Shaping a minibinder against a polyketide cyclase/dehydrase

The target, a polyketide cyclase/dehydrase: MALAKVSKEFPVAPDRVWTVLTDPHRFEQWLTVHTKWKELPPAQLSAGATMTEVLSIMGMANTITFTVVDYDAPNTTKFSGTGMAGAQISFTLTVTPQGDNNSLVTIDAEFISQMMVGAIGGAIERASTRELDASLTKLAGLLA

The starting binder, 63 residues long: MSKKEYKEKKEMLEFQKPLLKRLKEEKEKADGDEDKQLDKEIKAVEEYINKLENIIKEYEKNQ

Predicted complex (target, then binder):
Amino acid sequence: MALAKVSKEFPVAPDRVWTVLTDPHRFEQWLTVHTKWKELPPAQLSAGATMTEVLSIMGMANTITFTVVDYDAPNTTKFSGTGMAGAQISFTLTVTPQGDNNSLVTIDAEFISQMMVGAIGGAIERASTRELDASLTKLAGLLA
Amino acid sequence: MSKKEYKEKKEMLEFQKPLLKRLKEEKEKADGDEDKQLDKEIKAVEEYINKLENIIKEYEKNQ
Repeated sequence: MALAKVSKEFPVAPDRVWTVLTDPHRFEQWLTVHTKWKELPPAQLSAGATMTEVLSIMGMANTITFTVVDYDAPNTTKFSGTGMAGAQISFTLTVTPQGDNNSLVTIDAEFISQMMVGAIGGAIERASTRELDASLTKLAGLLA
Repeated sequence: MSKKEYKEKKEMLEFQKPLLKRLKEEKEKADGDEDKQLDKEIKAVEEYINKLENIIKEYEKNQ
């Protein structure tokens, strides 16, 4: 199992952050692990929606069909899917209000695979954390 | 093992090879504790690649 969790404070109202953070049409502008869509959902997500995405971490492309397994606007949403070699992958996006004009954004990534134990899992955790931190920096620029 | 398991092992191997390449690239720039951690990661990936290659070769010899 590999787990990556990153957070960043944004001087932006929570509803505005939520709208941009959860719009799959915007992922290409900020989410550094996003390569392209093969099957794009509607811009407005809901539980049960699906999307097929090509992700890249450390230059390794993986095509995943995600299902929105939880959608609690404007607070949190979770996508889960199965990737290459049966790897189970999920992302949880969370916006926590820090007052009317400030937000804490958290991204949790979970990777479950036979190959993600010990040092191999640690390598994936480290790489994913770097990518997601960079992604939140880009998202801050997009919302500025 | 089944044909499905064989395909999964091949996909695992396709994942491990670029991972090893990236870890070795990172090690060229690493020092101190980072260097030691990368040595462990590289060794684990190399061992897994060897295991996967042996499993795959054995399956292919029996087809």

The target site is largely hydrophobic. Strands and loops supply M58, M60, M84, A85, G86 and M115, while a helical stretch adds A119, I120, A123 and I124, followed by the positively charged R126 and R130.

From its first helix, the starting binder sets E11 and M12 against target A85, and F15, P18, L19 and R22 among the target's methionines. From its second, V45 and Y48 meet target I120. Binder E26 and E41 form salt bridges at the arginines.

All structures and outcomes here are computed predictions, untested by experiment. Each design is made from, and compared with, the best sequence so far, called the parent sequence.

1. The binder bearing E26Q is predicted to hold the target about as well as the parent sequence. In the first helix, E26 forms salt bridges with target R126 and R130, whereas neutral glutamine only grazes these arginines and M58. The charge at this position therefore seems dispensable here. The mutation is not carried forward.

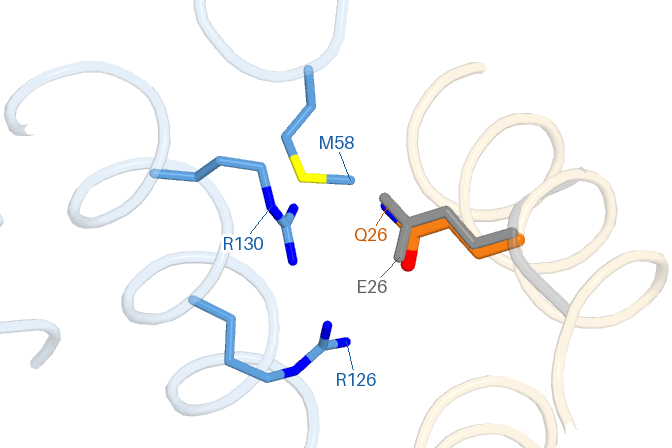
E26Q near target M58, R126 and R130, with the old side chain gray, the new one orange and target residues blue. These views use one predicted model apiece and draw its polar contacts as dashes; a bond that most other predictions lack is treated as absent in the text.

2. Following Q16L, predicted affinity increases. The first-helix glutamine only brushes target M115 and I120, but leucine packs against M115, and binder E8 gains a contact with target A85. A nonpolar side chain probably suits these greasy neighbors better than an amide, which costs energy to remove from water. This design becomes the parent sequence.

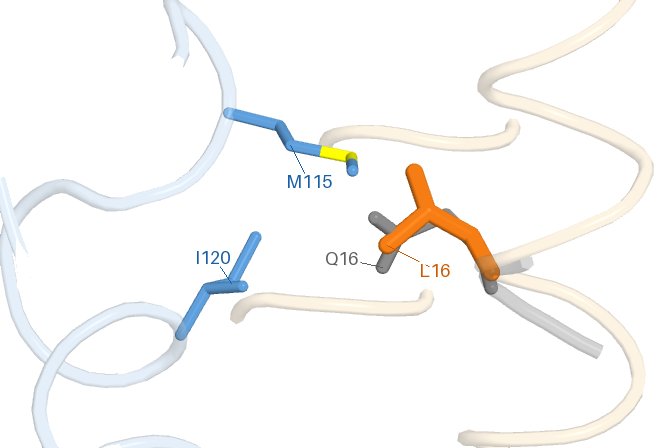
Q16L beside target M115 and I120.

3. With E41G, modelled engagement of the target falls sharply. E41, in the second helix, lies against target A119 and A123 and forms a salt bridge with R126. The glycine variant cannot be placed reliably on the target. Losing those contacts may be responsible, as may glycine's tendency to loosen a helix. E41 stays.

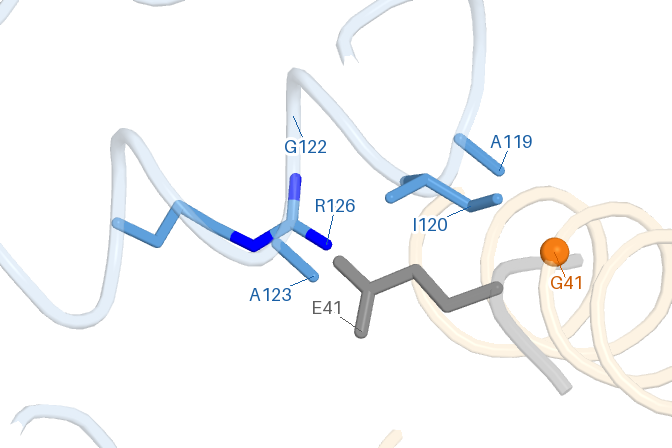
E41G with target A119, I120, G122, A123 and R126.

4. For R22K, the affinity prediction is essentially flat. The first-helix arginine rests on target M58 and hydrogen bonds to its backbone. Lysine keeps the packing without the hydrogen bond, suggesting that this bond contributes little. The parent sequence is unchanged.

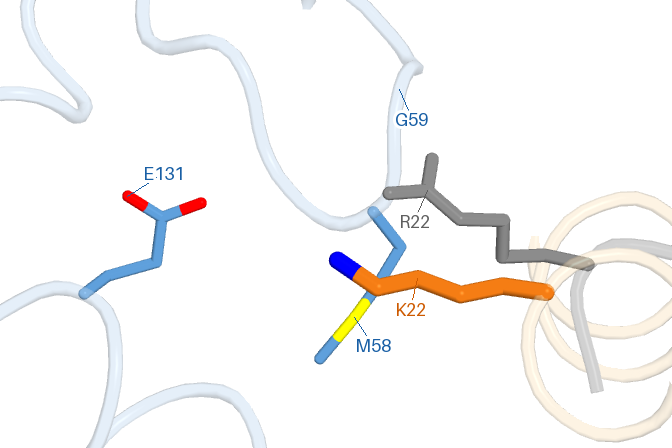
R22K with target M58, G59 and E131.

5. L19I leaves an about equally good binder in the prediction. Both isomers reach from the first helix to target M58. Elsewhere, binder F15 gains target M116, and binder R22 loses its backbone hydrogen bond to target M58. Position 19 apparently tolerates different branching in a hydrophobic side chain of the same size. Leucine is retained.

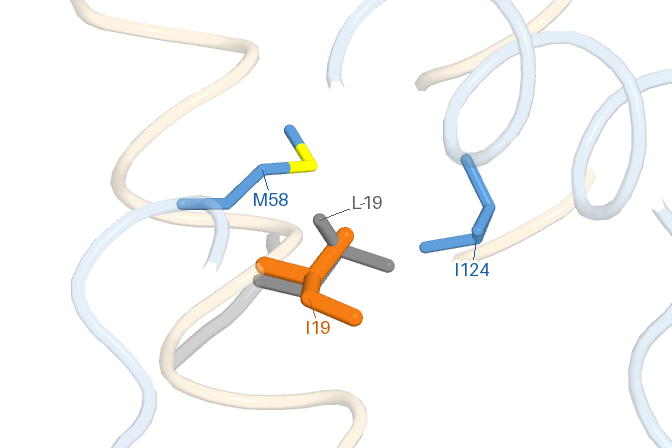
L19I near target M58 and I124.

6. The M12E/Q37M change helps predicted binding. In the first helix, glutamate keeps methionine's contacts with target A85 and M115 but loses Q114. In the second, Q37 has no stable partner, whereas M37 lies against target R126. Binder R22 loses its hydrogen bond to target M58. Methionine packing along the arginine is a plausible source of the gain, although this design cannot separate the mutations. Both enter the parent sequence.

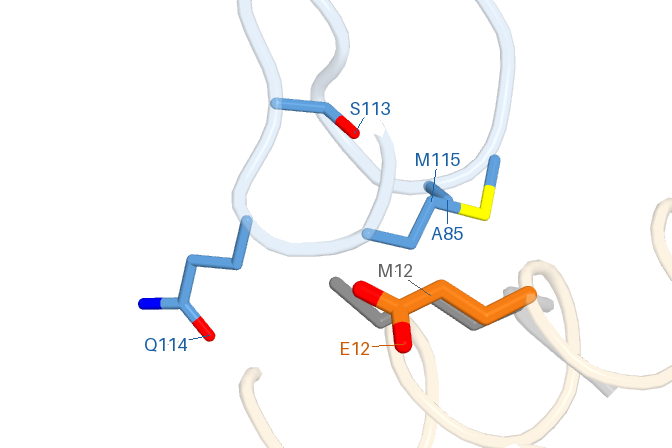
M12E with target A85, S113, Q114 and M115.

7. The binder bearing E11Q/A44N is predicted to stick far less well than the parent sequence. Q11 preserves the packing and backbone hydrogen bond to target A85. In the second helix, A44 only skims target A119 and I120, while asparagine presses on A119. Binder L16, L19 and R22 even gain interactions, so the contacts do not explain the loss. Neither mutation is kept.

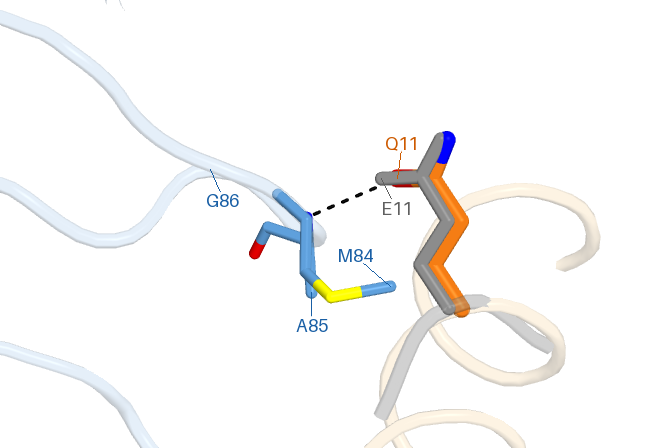
E11Q beside target M84, A85 and G86.

8. After E8Y, computed affinity is roughly maintained. Glutamate, early in the first helix, touches target A85, and the larger tyrosine covers both A85 and G86. A broader contact does not necessarily make a better design, and the parent sequence keeps E8.

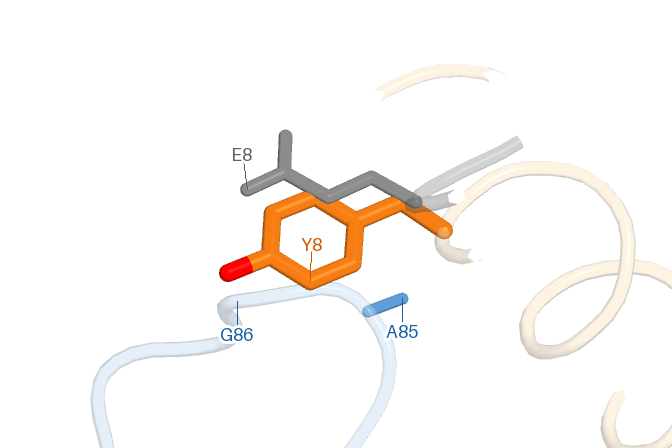
E8Y beside target A85 and G86.

9. Predicted engagement by the F15E/E41R variant drops steeply. In the parent sequence, F15 nestles among target M60, M84, M115, M116 and I124, while E41 pairs with target R126. The variant has no dependable bound arrangement. Either mutation could be responsible, since one would put a charge into a hydrophobic patch and the other would bring two positive charges together. Both are discarded.

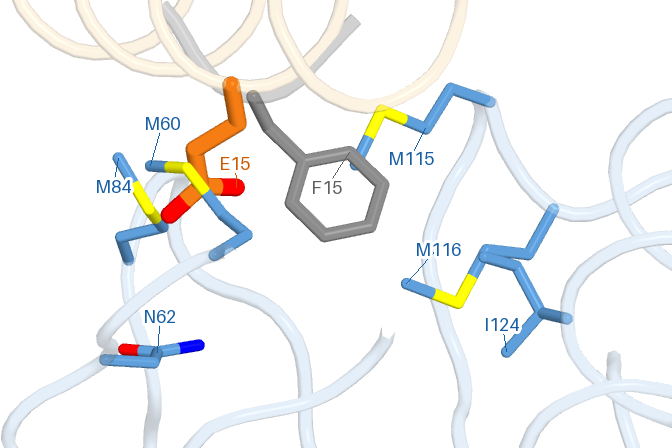
F15E, laid onto the parent's pose, with target M60, N62, M84, M115, M116 and I124.

10. For E28A, predicted affinity stays about level. Neither glutamate nor alanine at this first-helix position makes a lasting contact with the target, and alanine is well suited to a helix, which probably explains the indifference. The parent sequence stands.

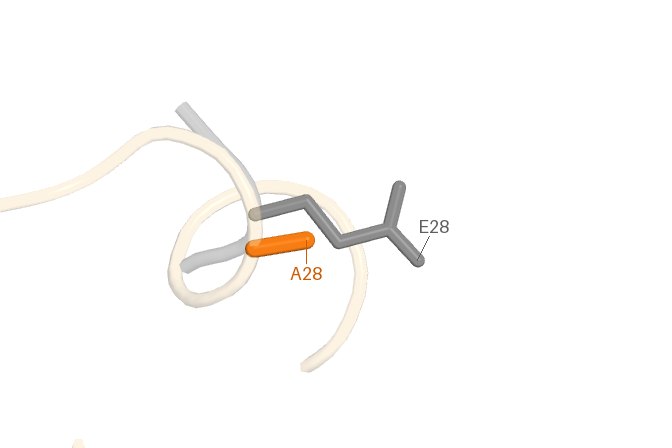
E28A, with no target residue close enough to draw.

11. E12K/A44E leaves a much weaker predicted binder. K12 keeps target M115 but loses A85, while E44 packs against target A119 and hydrogen bonds to its backbone. Binder L16 and L19 gain contacts, but E8, E41 and V45 lose their packing on target A85, A123 and I120, respectively. A larger residue at 44 may shift the second helix, though the charge reversal at 12 could also matter. Neither is retained.

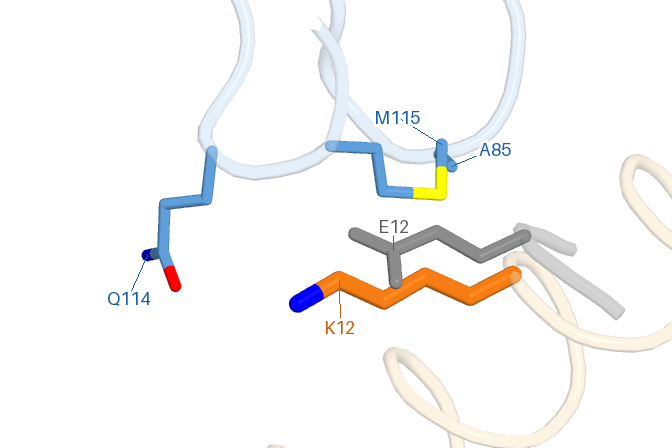
E12K with target A85, Q114 and M115.

12. The E8D/E12M change is about neutral for predicted binding. The shorter D8 still reaches target A85, and methionine at 12 meets target A85 and M115 just as glutamate does. Restoring M12 at little apparent cost hints that M37 matters more in design 6, although D8 clouds the comparison. The parent sequence keeps both glutamates.

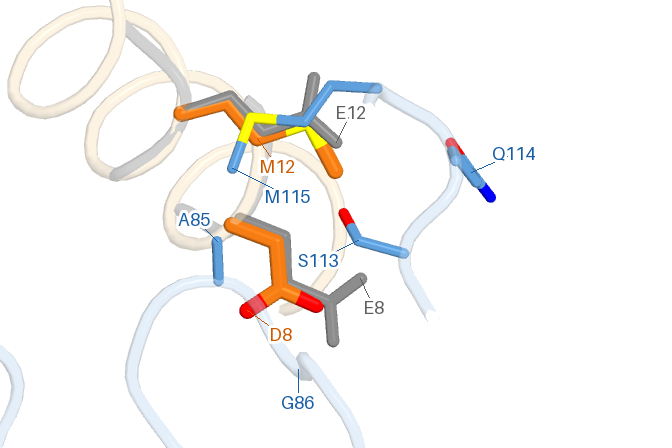
E8D/E12M with target A85, G86, S113, Q114 and M115.

13. The binder bearing K3L is expected to bind about as well as the parent sequence. Position 3 sits at the start of the first helix, where neither residue steadily touches the target. Added hydrophobicity seems to offer nothing without a partner surface, and K3 remains.

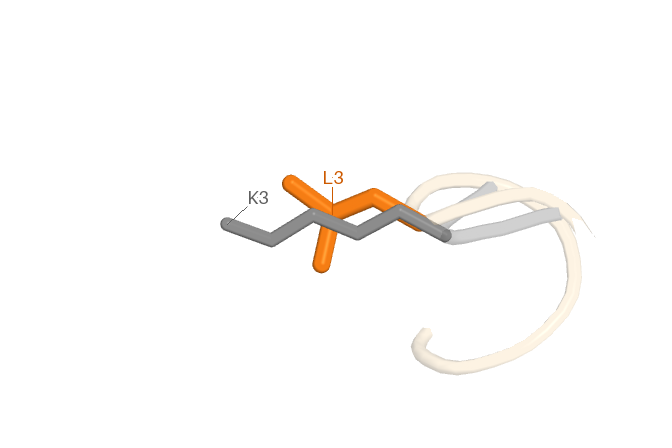
K3L, with no target residue near enough to show.

14. Following V45T, modelled affinity is largely maintained. Valine in the second helix packs against target I120, whereas threonine, similar in shape but more polar, makes only glancing contact. This interaction appears to be a minor one. The mutation is not adopted.

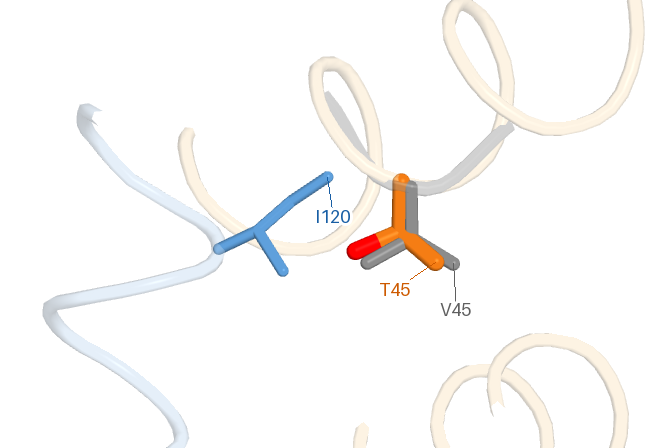
V45T beside target I120.

15. With L19T/A44F, predicted engagement weakens greatly. The parent's L19 contacts target M58 and I124, and its small A44 sits at the edge of target A119 and I120. The variant yields no trustworthy placement. Threonine may give up useful hydrophobic packing, and phenylalanine may crowd the target helix, but their effects cannot be separated. Both are dropped.

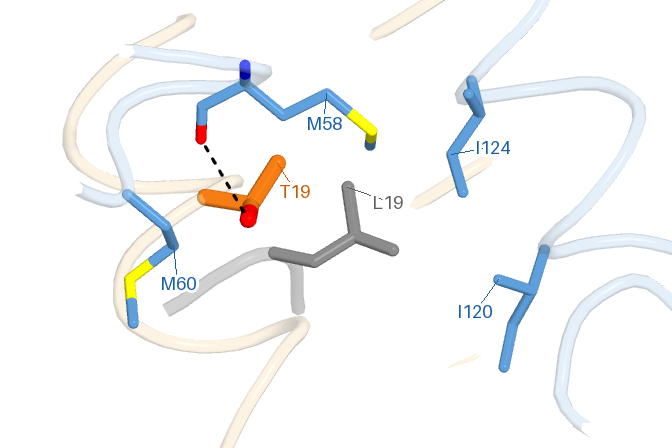
L19T with target M58, M60, I120 and I124.

16. For K9I/E26D, the affinity prediction is down. In the first helix, I9 loses lysine's faint contact with target Q114, and D26 loses the salt bridges to target R126 and R130. Since glutamine at 26 is tolerated in design 1, lost salt bridges alone are an incomplete explanation. Aspartate's shorter reach or poorer helix propensity may matter, as may the isoleucine. The parent sequence is unchanged.

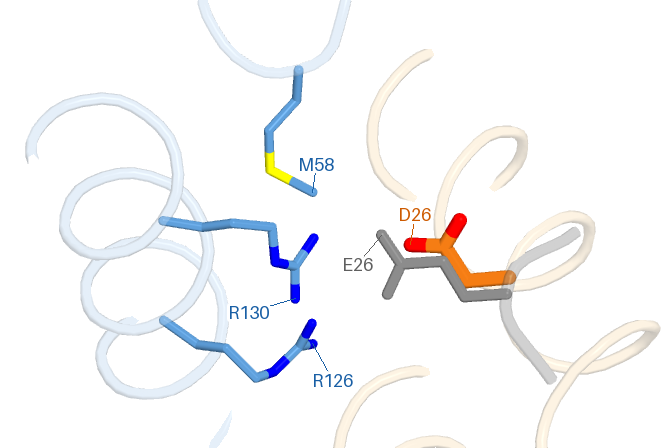
E26D with target M58, R126 and R130.

17. E14W/E34D leaves a binder of about equal predicted strength. Tryptophan in the first helix packs against target M60 and M84, which E14 hardly reaches, while D34 in the second gives up a salt bridge to target R130. Binder L23 gains target A123, and binder E12 loses target A85. These effects may cancel, or each may be small. Neither mutation is carried forward.

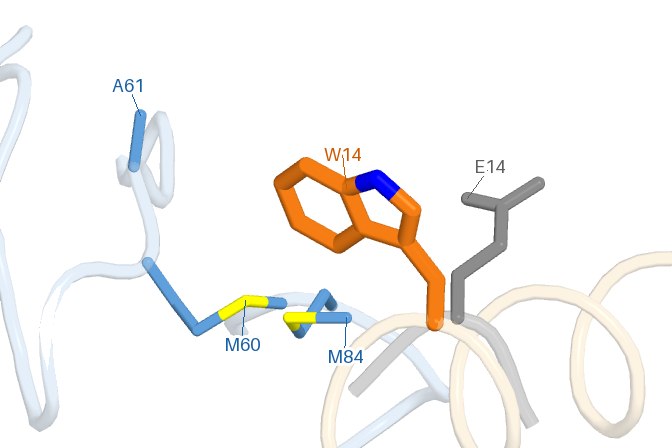
E14W with target M60, A61 and M84.

18. The E11I/R22Q change hurts predicted binding. Isoleucine touches target M84 and A85, but its side chain cannot make glutamate's hydrogen bond to the A85 backbone. Binder E12 also loses contact with that alanine. Because Q22 still rests on target M58, the change at 11 is the likelier cause, though it is not tested alone. Both are set aside.

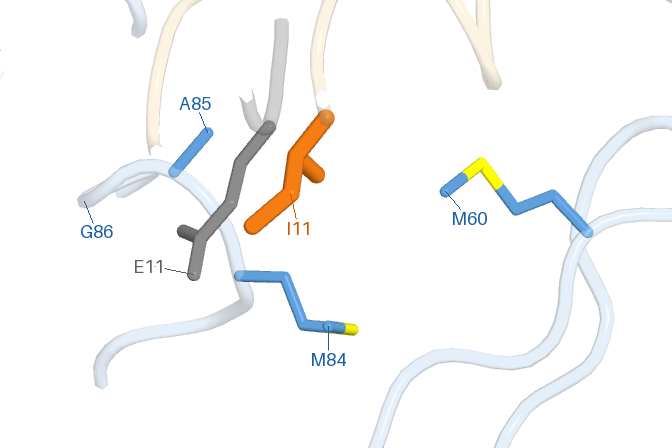
E11I with target M60, M84, A85 and G86.

19. The binder bearing E8Y/P18E is predicted to stick better than the parent sequence. Y8 extends the contact at target A85 to G86, E18 packs against target M60 where proline only grazes it, and binder L16 gains target I120. E8Y alone is neutral on this same parent in design 8, which points to P18E, by itself or together with tyrosine. Replacing proline may also make the first helix more regular. Both mutations are kept.

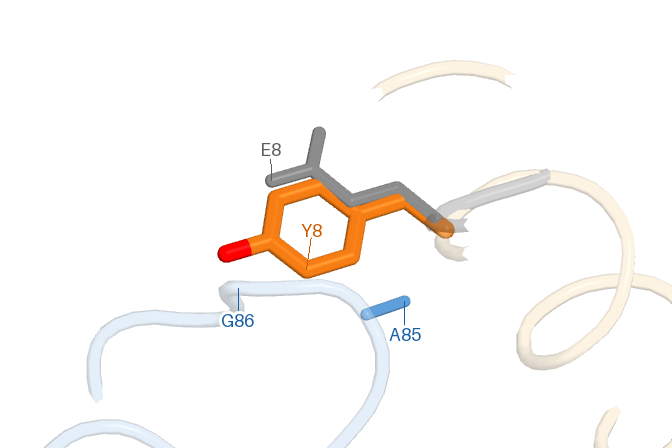
E8Y near target A85 and G86.

Design 19 is the best overall. It carries E8Y/M12E/Q16L/P18E/Q37M, has a confidently modelled interface, and is predicted to bind far better than the starting binder.

Its sequence: MSKKEYKYKKEELEFLKELLKRLKEEKEKADGDEDKMLDKEIKAVEEYINKLENIIKEYEKNQ

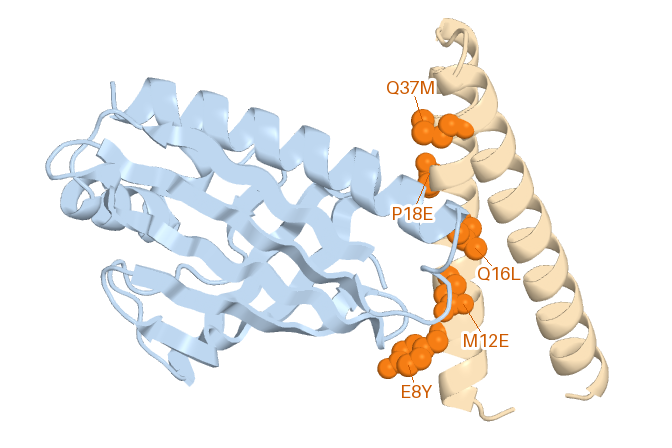
The final complex, with the target pale blue, the binder pale orange and side chains that differ from the start as orange spheres.

Against this target, the predictions favor a hydrophobic center on well-formed helices. Binder F15 sits among target M60, M84, M115 and I124, binder L16 and Y48 cover target M115 and I120, and leucine or isoleucine at 19 meets target M58. Leucine at 16 is the clearest single gain. At 18, glutamate is preferred to proline, at least alongside Y8.

Around that center, the predictions favor glutamate at 41 to pair with target R126, probably methionine at 37 against the same arginine, and a side chain at 11 that can hydrogen bond to the backbone of target A85. Position 26 accepts glutamate or glutamine, and positions 3, 8, 22, 28 and 45 tolerate the single mutations tried.

The clearest thing to avoid is glycine at 41. Every design that enlarges A44 also fares far worse, although each carries a second mutation. With the same caution about paired mutations, the predictions argue against a charge at 15, a positive residue at 12 or 41, threonine at 19 and aspartate at 26.